# Reshaping a minibinder against ribosomal protein uL6

Our target is large ribosomal subunit protein uL6 from Bacillota: MSRIGFKPVVLPEGVSVEIGESVVTVKGPKGELSVAYPSTVSVEVKDGKELVCHRKDEEIRTLEMHGTVRANIANAVKGVHEGFVKELEISGIGYRCEMRGTSLVLHVGFSHEVVVAPLDGVKITAKDETHIAVEGIDKQKVGQTAALIHDTKRPEPYGGKGIKYKGEVIIRKEGKRAAATSKK

Our starting design is a helical minibinder of 93 residues: DEERERLLAKREELVDRAAAALREYGIDEAEVEANQRELRYYARISAERGDNESLVDQAMATLNFVANLPALSAEQKARLVATLSEIFERMLQ

Computed backbone of the complex, before any changes:
């Protein structure tokens, strides 16, 4: 019981893992990412198809670390295989975006333009003047880059002007502050 | 009480030890200081609340930051991750 981990991470075709000391390297068609694991967690590959994380003991701190390691590996597998995409939409008359090199330029009602550079390994694409795609293999970096764009001009509750995530429902009465998502 | 004070003092020392380990590997001082601030904050809050979830999350983020540093060799990454992991395990005791 205590040495049985969470559900295994399925390794899709084209994804391989190299288990080193304290670091697992996940390789796939879109690139590679490394995931750290502490000494209280061990990692193995079964039959070349599944990755299993085991915990050393039943301590709450070990259980939390084990779950985080497993989640990080699952995200790395998906990232190097399929990638992560966040899409954003700009609403408002005169609001628009364009690419300047690898950076996104936003014109969203300020007296100045706003330039957003992607984090390492992340690509921003202005699909047109009002549609933005943020892509990469690292889920956290994609999310952080998308958040920088989104927080430039959050949607207004009454007029709907601003930058929203695709499929985001605009809360009509109160704005929500960006959570410190990098801290959780 | 005295137990909580002892825990906080131990965690402050271990946070400083983690920062020193990062500096030893030549990691940018701004990154080291930011990480040290985050670890110190969550070490204190979790001791006050009796819940280590956010501290574990920050510890794991630090380990993954190291694991993906382009300037370090695979051997250096493994060694630094192992050193930091030991520090974080002591912090969570």
């Amino acid at each position: 019981m205590s040495r049985i981990g969470f559900k295994p991470v399925v390794l899709p075709e084209g994804v391989s893992v190299e288990i080193g000391e304290s670091v697992v390297t996940v390789k796939g068609p879109k690139g590679e990412l490394s995931v750290a694991y502490p000494s209280t967690v061990s990692v193995e590959v079964k039959d070349g198809k599944e990755l299993v994380c085991h915990r050393k003991d039943e301590e709450i701190r070990t259980l939390e670390m084990h779950g985080t390691v497993r989640a990080n590996i699952a995200n790395a597998v998906k990232g190097v295989h399929e990638g992560f995409v966040k899409e954003l939409e700009i609403s408002g008359i005169g609001y628009r975006c364009e690419m300047r090199g690898t950076s996104l330029v936003l014109h969203v009602g300020f007296s100045h333009e706003v330039v957003v550079a992607p984090l390492d390994g992340v690509k921003i694409t202005a699909k047109d003047e009002t549609h933005i795609a943020v892509e990469g293999i690292d889920k956290q970096k994609v999310g952080q880059t998308a958040a920088l764009i989104h927080d430039t001009k959050r949607p207004e509750p009454y007029g709907g002007k601003g930058i929203k995530y695709k499929g985001e429902v605009i809360i009509r009465k109160e704005g929500k502050r960006a959570a410190a998502t990098s801290k959780k | 009480d005295e137990e909580r004070e002892r825990l906080l003092a131990k965690r402050e020392e271990l946070v400083d030890r983690a920062a020193a380990a990062l500096r030893e590997y030549g990691i940018d001082e701004a990154e080291v200081e930011a990480n040290q601030r985050e670890l110190r904050y969550y070490a204190r809050i979790s001791a006050e609340r009796g819940d280590n979830e956010s501290l574990v999350d920050q510890a794991m983020a630090t380990l993954n930051f190291v694991a993906n540093l382009p300037a370090l060799s695979a051997e250096q990454k493994a060694r630094l991750v192992a050193t930091l992991s030991e520090i974080f395990e002591r912090m969570l005791q």

Let's look at where they meet. On the binder's third helix, Val56 and Met60 rest against the target's helical Glu64 and Thr68. Further along, the binder's Asn64 and Asn68 hydrogen-bond to the backbone of a target strand, at Ala36 and Ser34, with Ala67 tucked alongside. The fourth helix runs past the target's Glu21, Ser22 and Pro38 toward Arg61 and Met65.

Every structure and outcome here is computed, with no affinity measured. Each mutant is built on the running best, initially the starting design, and compared with it.

## D57F, M60V and E89A

In mutant D57F/M60V/E89A, predicted target binding is greatly diminished. The binder's Met60 originally packs against the target's Thr68, while Asp57 and Glu89 only graze the target. Valine is shorter and less comfortable in a helix, so it may fail to replace methionine. The mutant has no reliable pose in which to check that.

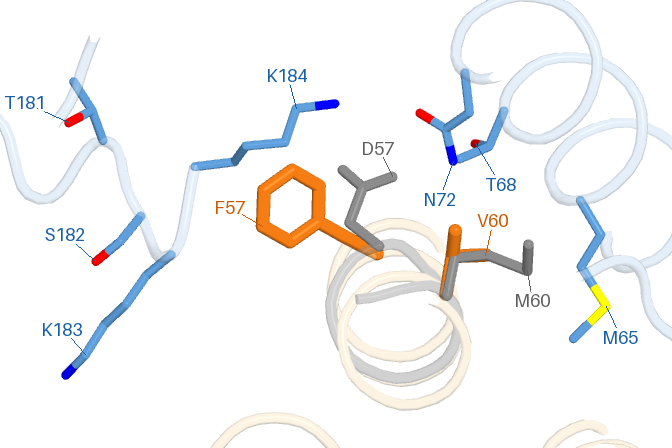
M60V and D57F overlaid on the earlier pose near target Met65, Thr68 and Asn72, with old side chains gray, new ones orange and target residues blue. The close-ups each come from a single predicted structure, whose polar contacts are dashed; some don't hold up in repeat predictions, and the text doesn't count them.

## E89D and L92D

For E89D with L92D, the predicted effect is strongly unfavorable, and no convincing pose emerges. Leu92, near the binder's end, normally lies against the target's Arg61 and Met65. Aspartate might seem a good partner for arginine, but it gives up the greasy surface that probably suits methionine.

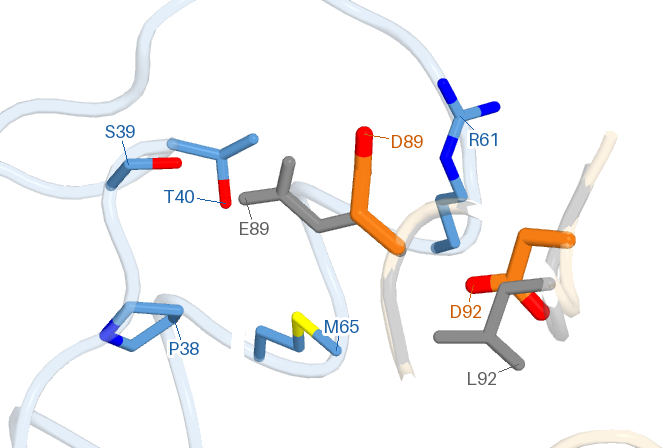
E89D and L92D overlaid on the earlier pose near target Pro38, Thr40, Arg61 and Met65.

## A67P and L92R

By the model's reckoning, A67P/L92R is a far weaker binder than the running best, with no dependable placement. The binder's Ala67 normally nestles against the target's Val23, Ser34 and Ala36, and proline could distort the helix there. Arginine at 92 would bring positive charge toward the target's Arg61. Either could be responsible.

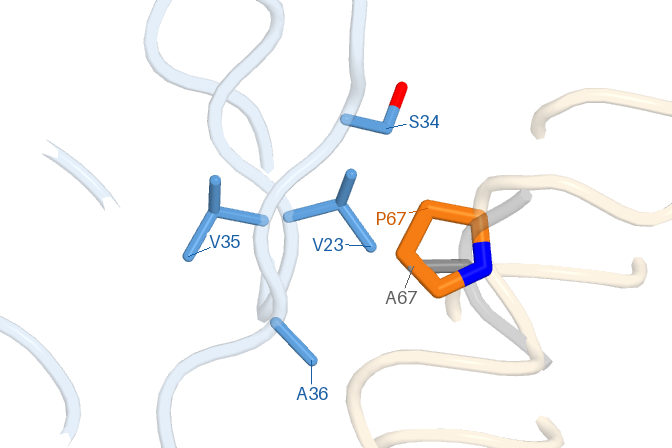
A67P overlaid on the earlier pose beside target Val23, Ser34 and Ala36.

## M60N, N64Y and N68L

The short version for M60N, N64Y and N68L: likely much worse binding. Both binder asparagines that hydrogen-bond to the target strand are gone. Leucine has no side-chain group for such a bond, and tyrosine has a very different reach. Met60's packing on target Thr68 is also at stake, and the complex cannot be modelled with confidence.

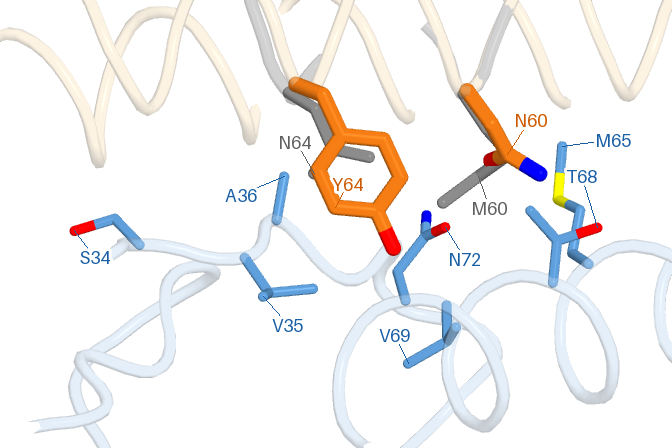
N64Y and M60N overlaid on the earlier pose near target Ser34, Ala36, Met65 and Thr68.

## N68M and A78Y

Combining N68M and A78Y likely disfavors complex formation heavily. Methionine cannot reproduce the binder's Asn68 bond to the backbone of target Ser34. Tyrosine puts a large ring where little Ala78 meets the target's Glu21. With the pose uncertain, a lost bond and crowding both remain plausible.

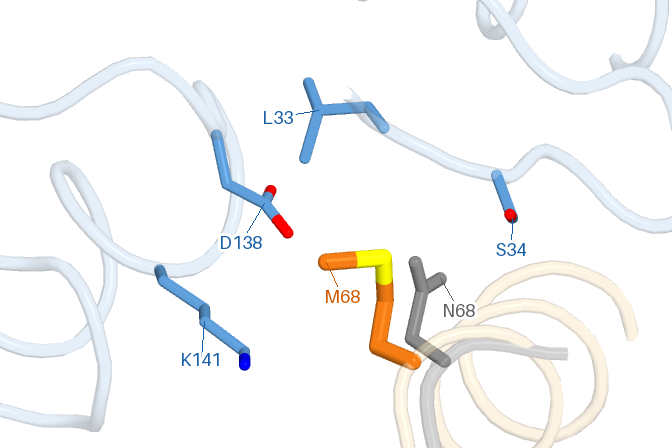
N68M near target Leu33, Ser34, Asp138 and Lys141.

## M60D and E89A

The M60D/E89A variant is predicted to bind far more weakly than the running best and finds no settled pose. Aspartate places a charge where the binder's methionine covers target Thr68, and burying charge is costly. Alanine also removes Glu89's light touch near target Arg61, so we cannot blame position 60 alone.

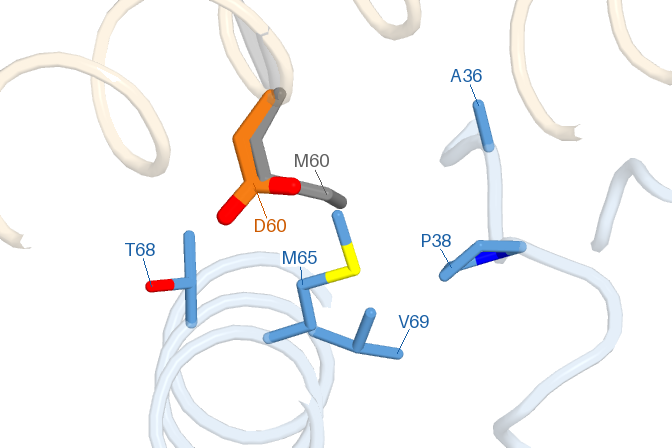
M60D overlaid on the earlier pose near target Pro38, Met65 and Thr68.

## Y42F and E53D

In mutant Y42F/E53D, predicted binding is roughly preserved. The binder's Tyr42, on the second helix, packs against target Lys183, whereas phenylalanine keeps no steady contact. In a binder loop, Glu53 skims target Glu64, and aspartate leaves a like charge close by. The tail contact at Lys183 seems dispensable. We keep the starting design.

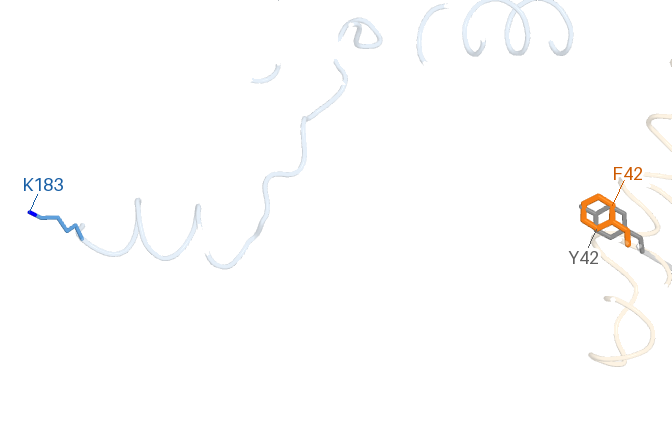
Y42F beside target Lys183.

## L63Y and A67V

For L63Y with A67V, the computed effect is very unfavorable, leaving no trustworthy pose. The binder's Leu63 only brushes target Ala36, while Ala67 sits directly against that strand. Both substitutions add bulk, which may hold the helix too far away for its asparagines to reach the target backbone.

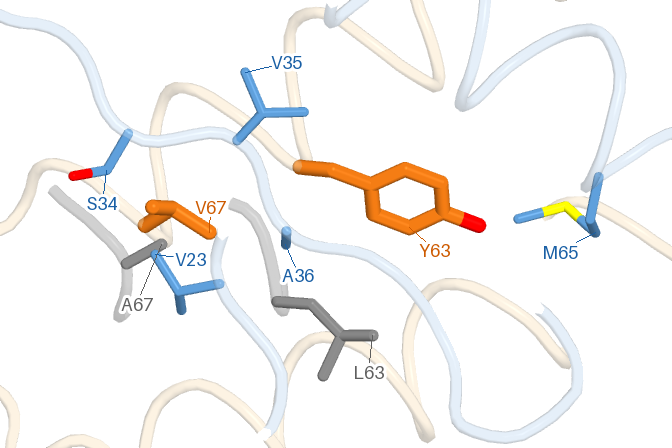
A67V and L63Y near target Val23, Ser34, Ala36 and Met65.

## E53M and L63V

By the model's reckoning, E53M/L63V binds much more weakly than the running best and cannot be placed reliably. The original binder residues scarcely touch the target's Glu64 and Ala36, so contacts do not explain this. Perhaps Leu63 supports the binder's own fold.

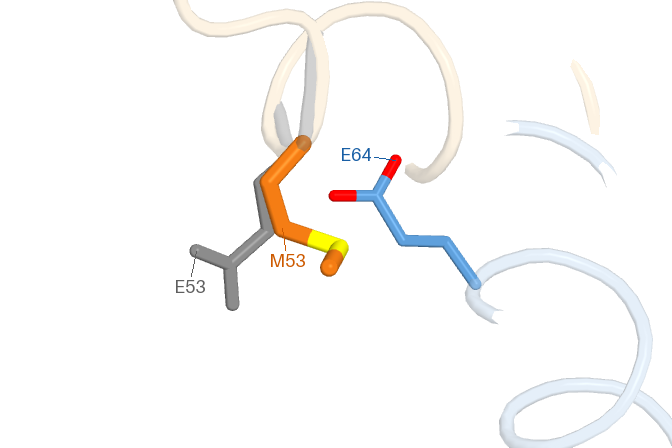
E53M overlaid on the earlier pose near target Glu64.

## A78K and E89N

The short version for A78K and E89N: likely worse binding. Lysine in place of the binder's Ala78 could in principle pair with target Glu21, but no credible pose supports that pairing. Asparagine at 89 meanwhile removes a negative charge near target Arg61.

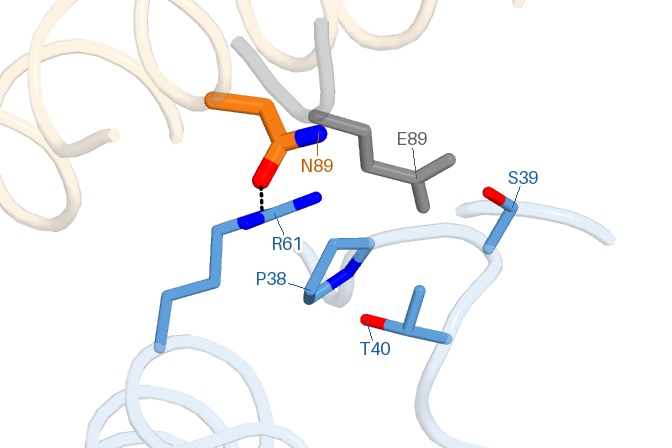
E89N near target Pro38, Ser39, Thr40 and Arg61.

## E53K, N68Y and A82E

Together, E53K, N68Y and A82E likely disfavor complex formation severely, and the pose is unresolved. Lysine looks complementary to target Glu64, but tyrosine displaces the asparagine that bonds to target Ser34. Glutamate adds charge where Ala82 grazes target Ser22. Notice that leucine, methionine and tyrosine at 68 have all appeared in much weaker predictions, though never alone.

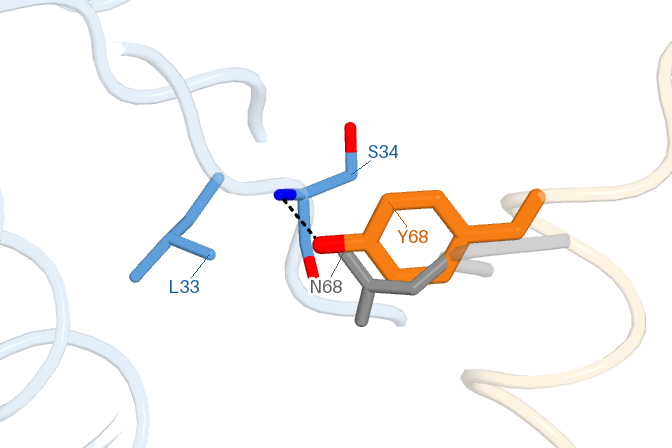
N68Y beside target Leu33 and Ser34.

## A78Q and L92V

The A78Q/L92V variant is expected to be a weaker binder than the running best. Position 78 trades packing on target Glu21 for packing on Val23 and a backbone hydrogen bond with Ser22. The binder's new Val92 still touches target Arg61 but no longer packs on Met65. That shorter reach may outweigh the new contacts.

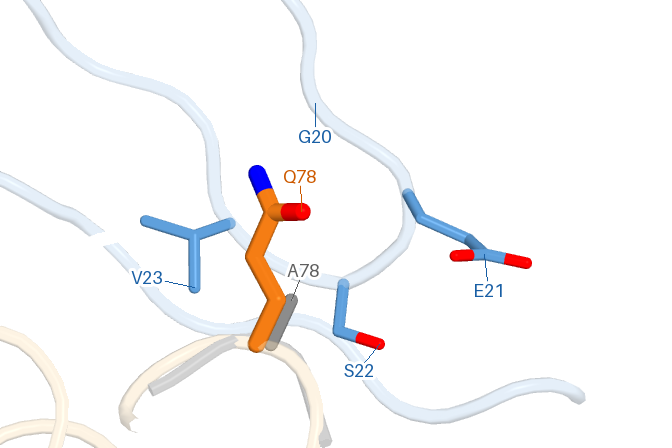
A78Q near target Glu21, Ser22 and Val23.

## I45R and F65Q

In mutant I45R/F65Q, predicted binding is enhanced. Neither binder position, on the second and third helices respectively, holds a steady target contact before or after, so the contacts offer no explanation. Replacing hydrophobic side chains with polar ones may suit a partly exposed face. Both substitutions go forward in the new running best.

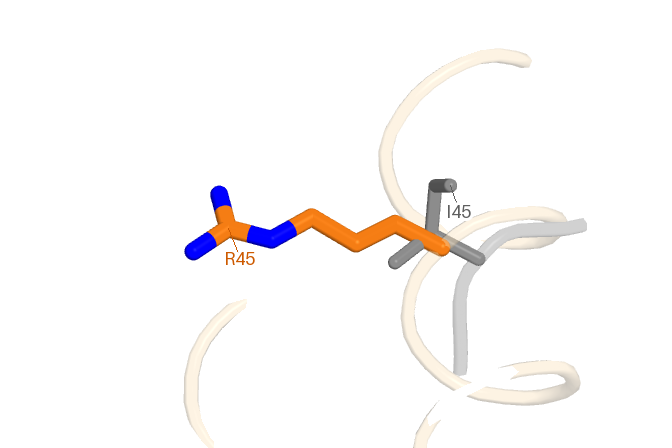
I45R, with no target residue close enough to draw.

## N64S and E89I

For N64S with E89I, the predicted effect is unfavorable. The binder's Ile89 packs on target Thr40 and Met65, which glutamate only brushed. But Ser64 merely skims target Ala36 and Asn72, and the hydrogen bond to Ala36 is lost. Serine is probably too short, and the added packing apparently does not compensate. Neither substitution is kept.

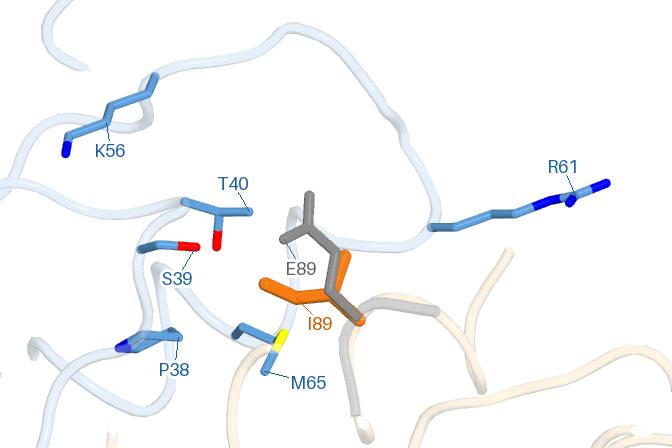
E89I near target Thr40, Arg61 and Met65.

## Y41Q and A82Q

By the model's reckoning, Y41Q/A82Q is a stronger binder than the running best, and replaces it. Binder position 41 has no steady target contact with either side chain, and position 82 still only grazes target Ser22. Glutamine is polar and sits well in helices, but the contacts leave the gain unexplained.

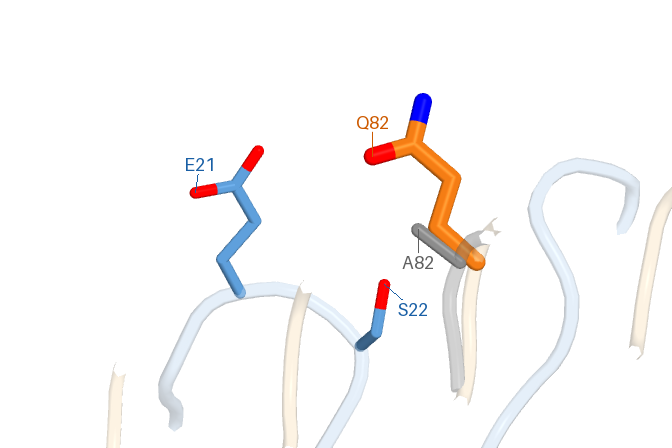
A82Q near target Glu21 and Ser22.

## A61F and T62V

The short version for A61F and T62V: likely better binding. The binder's Ala61 hardly reaches target Gln140, whereas phenylalanine packs against it. Position 62 stays out of steady contact. The second helix now engages too, with Glu38 on target Leu119, Tyr42 on Gln144 and Arg45 on Leu148, although Ala67 loses its packing on target Ser34. The broader footprint may explain the gain, and both substitutions go forward.

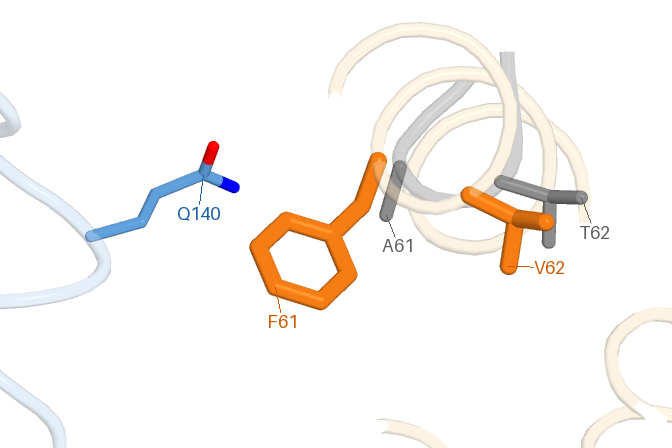
A61F and T62V, with target Gln140.

## L39M, N52R and L69E

The combination of L39M, N52R and L69E likely favors complex formation. None of these binder positions, one in the second helix and two in loops, touches the target steadily before or after. Elsewhere, the binder's Glu38 gains a salt bridge with target Lys141 and a hydrogen bond to the backbone of Asp120, while Gln41 bonds to target Gln144. Arg45 loses packing on target Asp151, and Asp57 loses a bond to target Thr68. The effect seems indirect, perhaps a resettling of the helices. All three substitutions are kept.

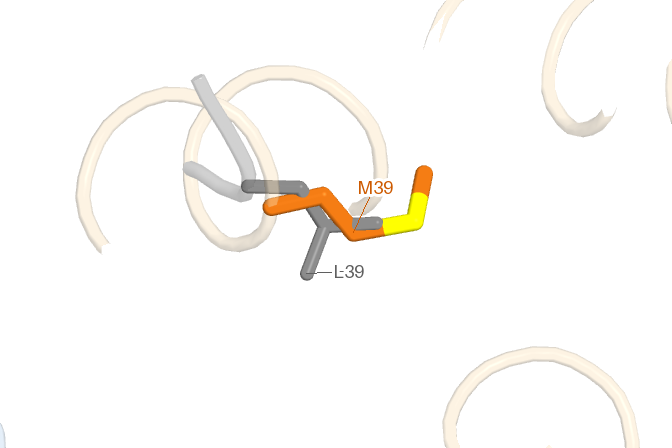
L39M, with no target residue close enough to draw.

## What this target wants

That last mutant is our overall best, with a confidently modelled interface and far better predicted binding than the start. It carries L39M, Y41Q, I45R, N52R, A61F, T62V, F65Q, L69E and A82Q.

The final sequence is: DEERERLLAKREELVDRAAAALREYGIDEAEVEANQREMRQYARRSAERGDRESLVDQAMFVLNQVANEPALSAEQKARLVQTLSEIFERMLQ

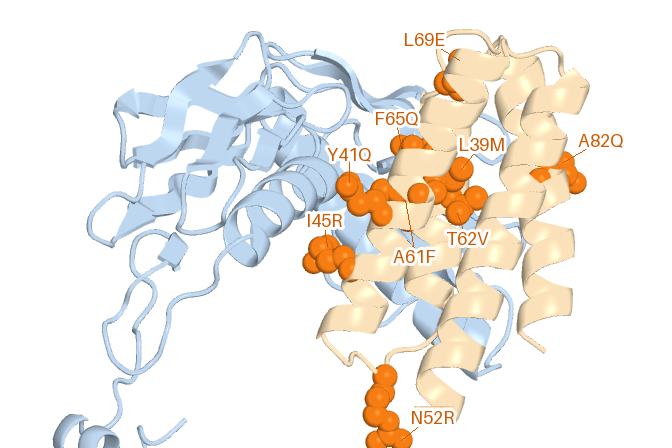
The final complex, with the target pale blue, the binder pale orange and side chains that differ from the start as orange spheres.

The predictions favor keeping the original core. That means asparagines at binder positions 64 and 68 for the target's strand backbone, and a small alanine at 67 beside them. Long hydrophobic side chains suit positions 60 and 92, with methionine against target Pro38 and Thr68 and leucine against target Arg61. The binder's Val56, Ala78 and Val81 supply compact packing around these.

They also favor extending onto the target helix that runs from Gln140 to Leu148. There the binder's Phe61 and Tyr42 lay rings against target Gln140 and Gln144, and Arg45 packs on target Ala147. Polar partners complete the patch: the binder's Glu38 and Gln65 engage target Lys141, and Gln41 bonds to target Gln144.

The predictions discourage replacing either asparagine, putting bulk or proline at 67, and shortening or charging 60 and 92. Changes at 63, 78 and 89 also appear only in weaker predictions. Since every mutant combines substitutions, these preferences are inferences. And since the gains come from positions that initially touch the target lightly or not at all, the predictions favor exploring the rim while leaving the core intact.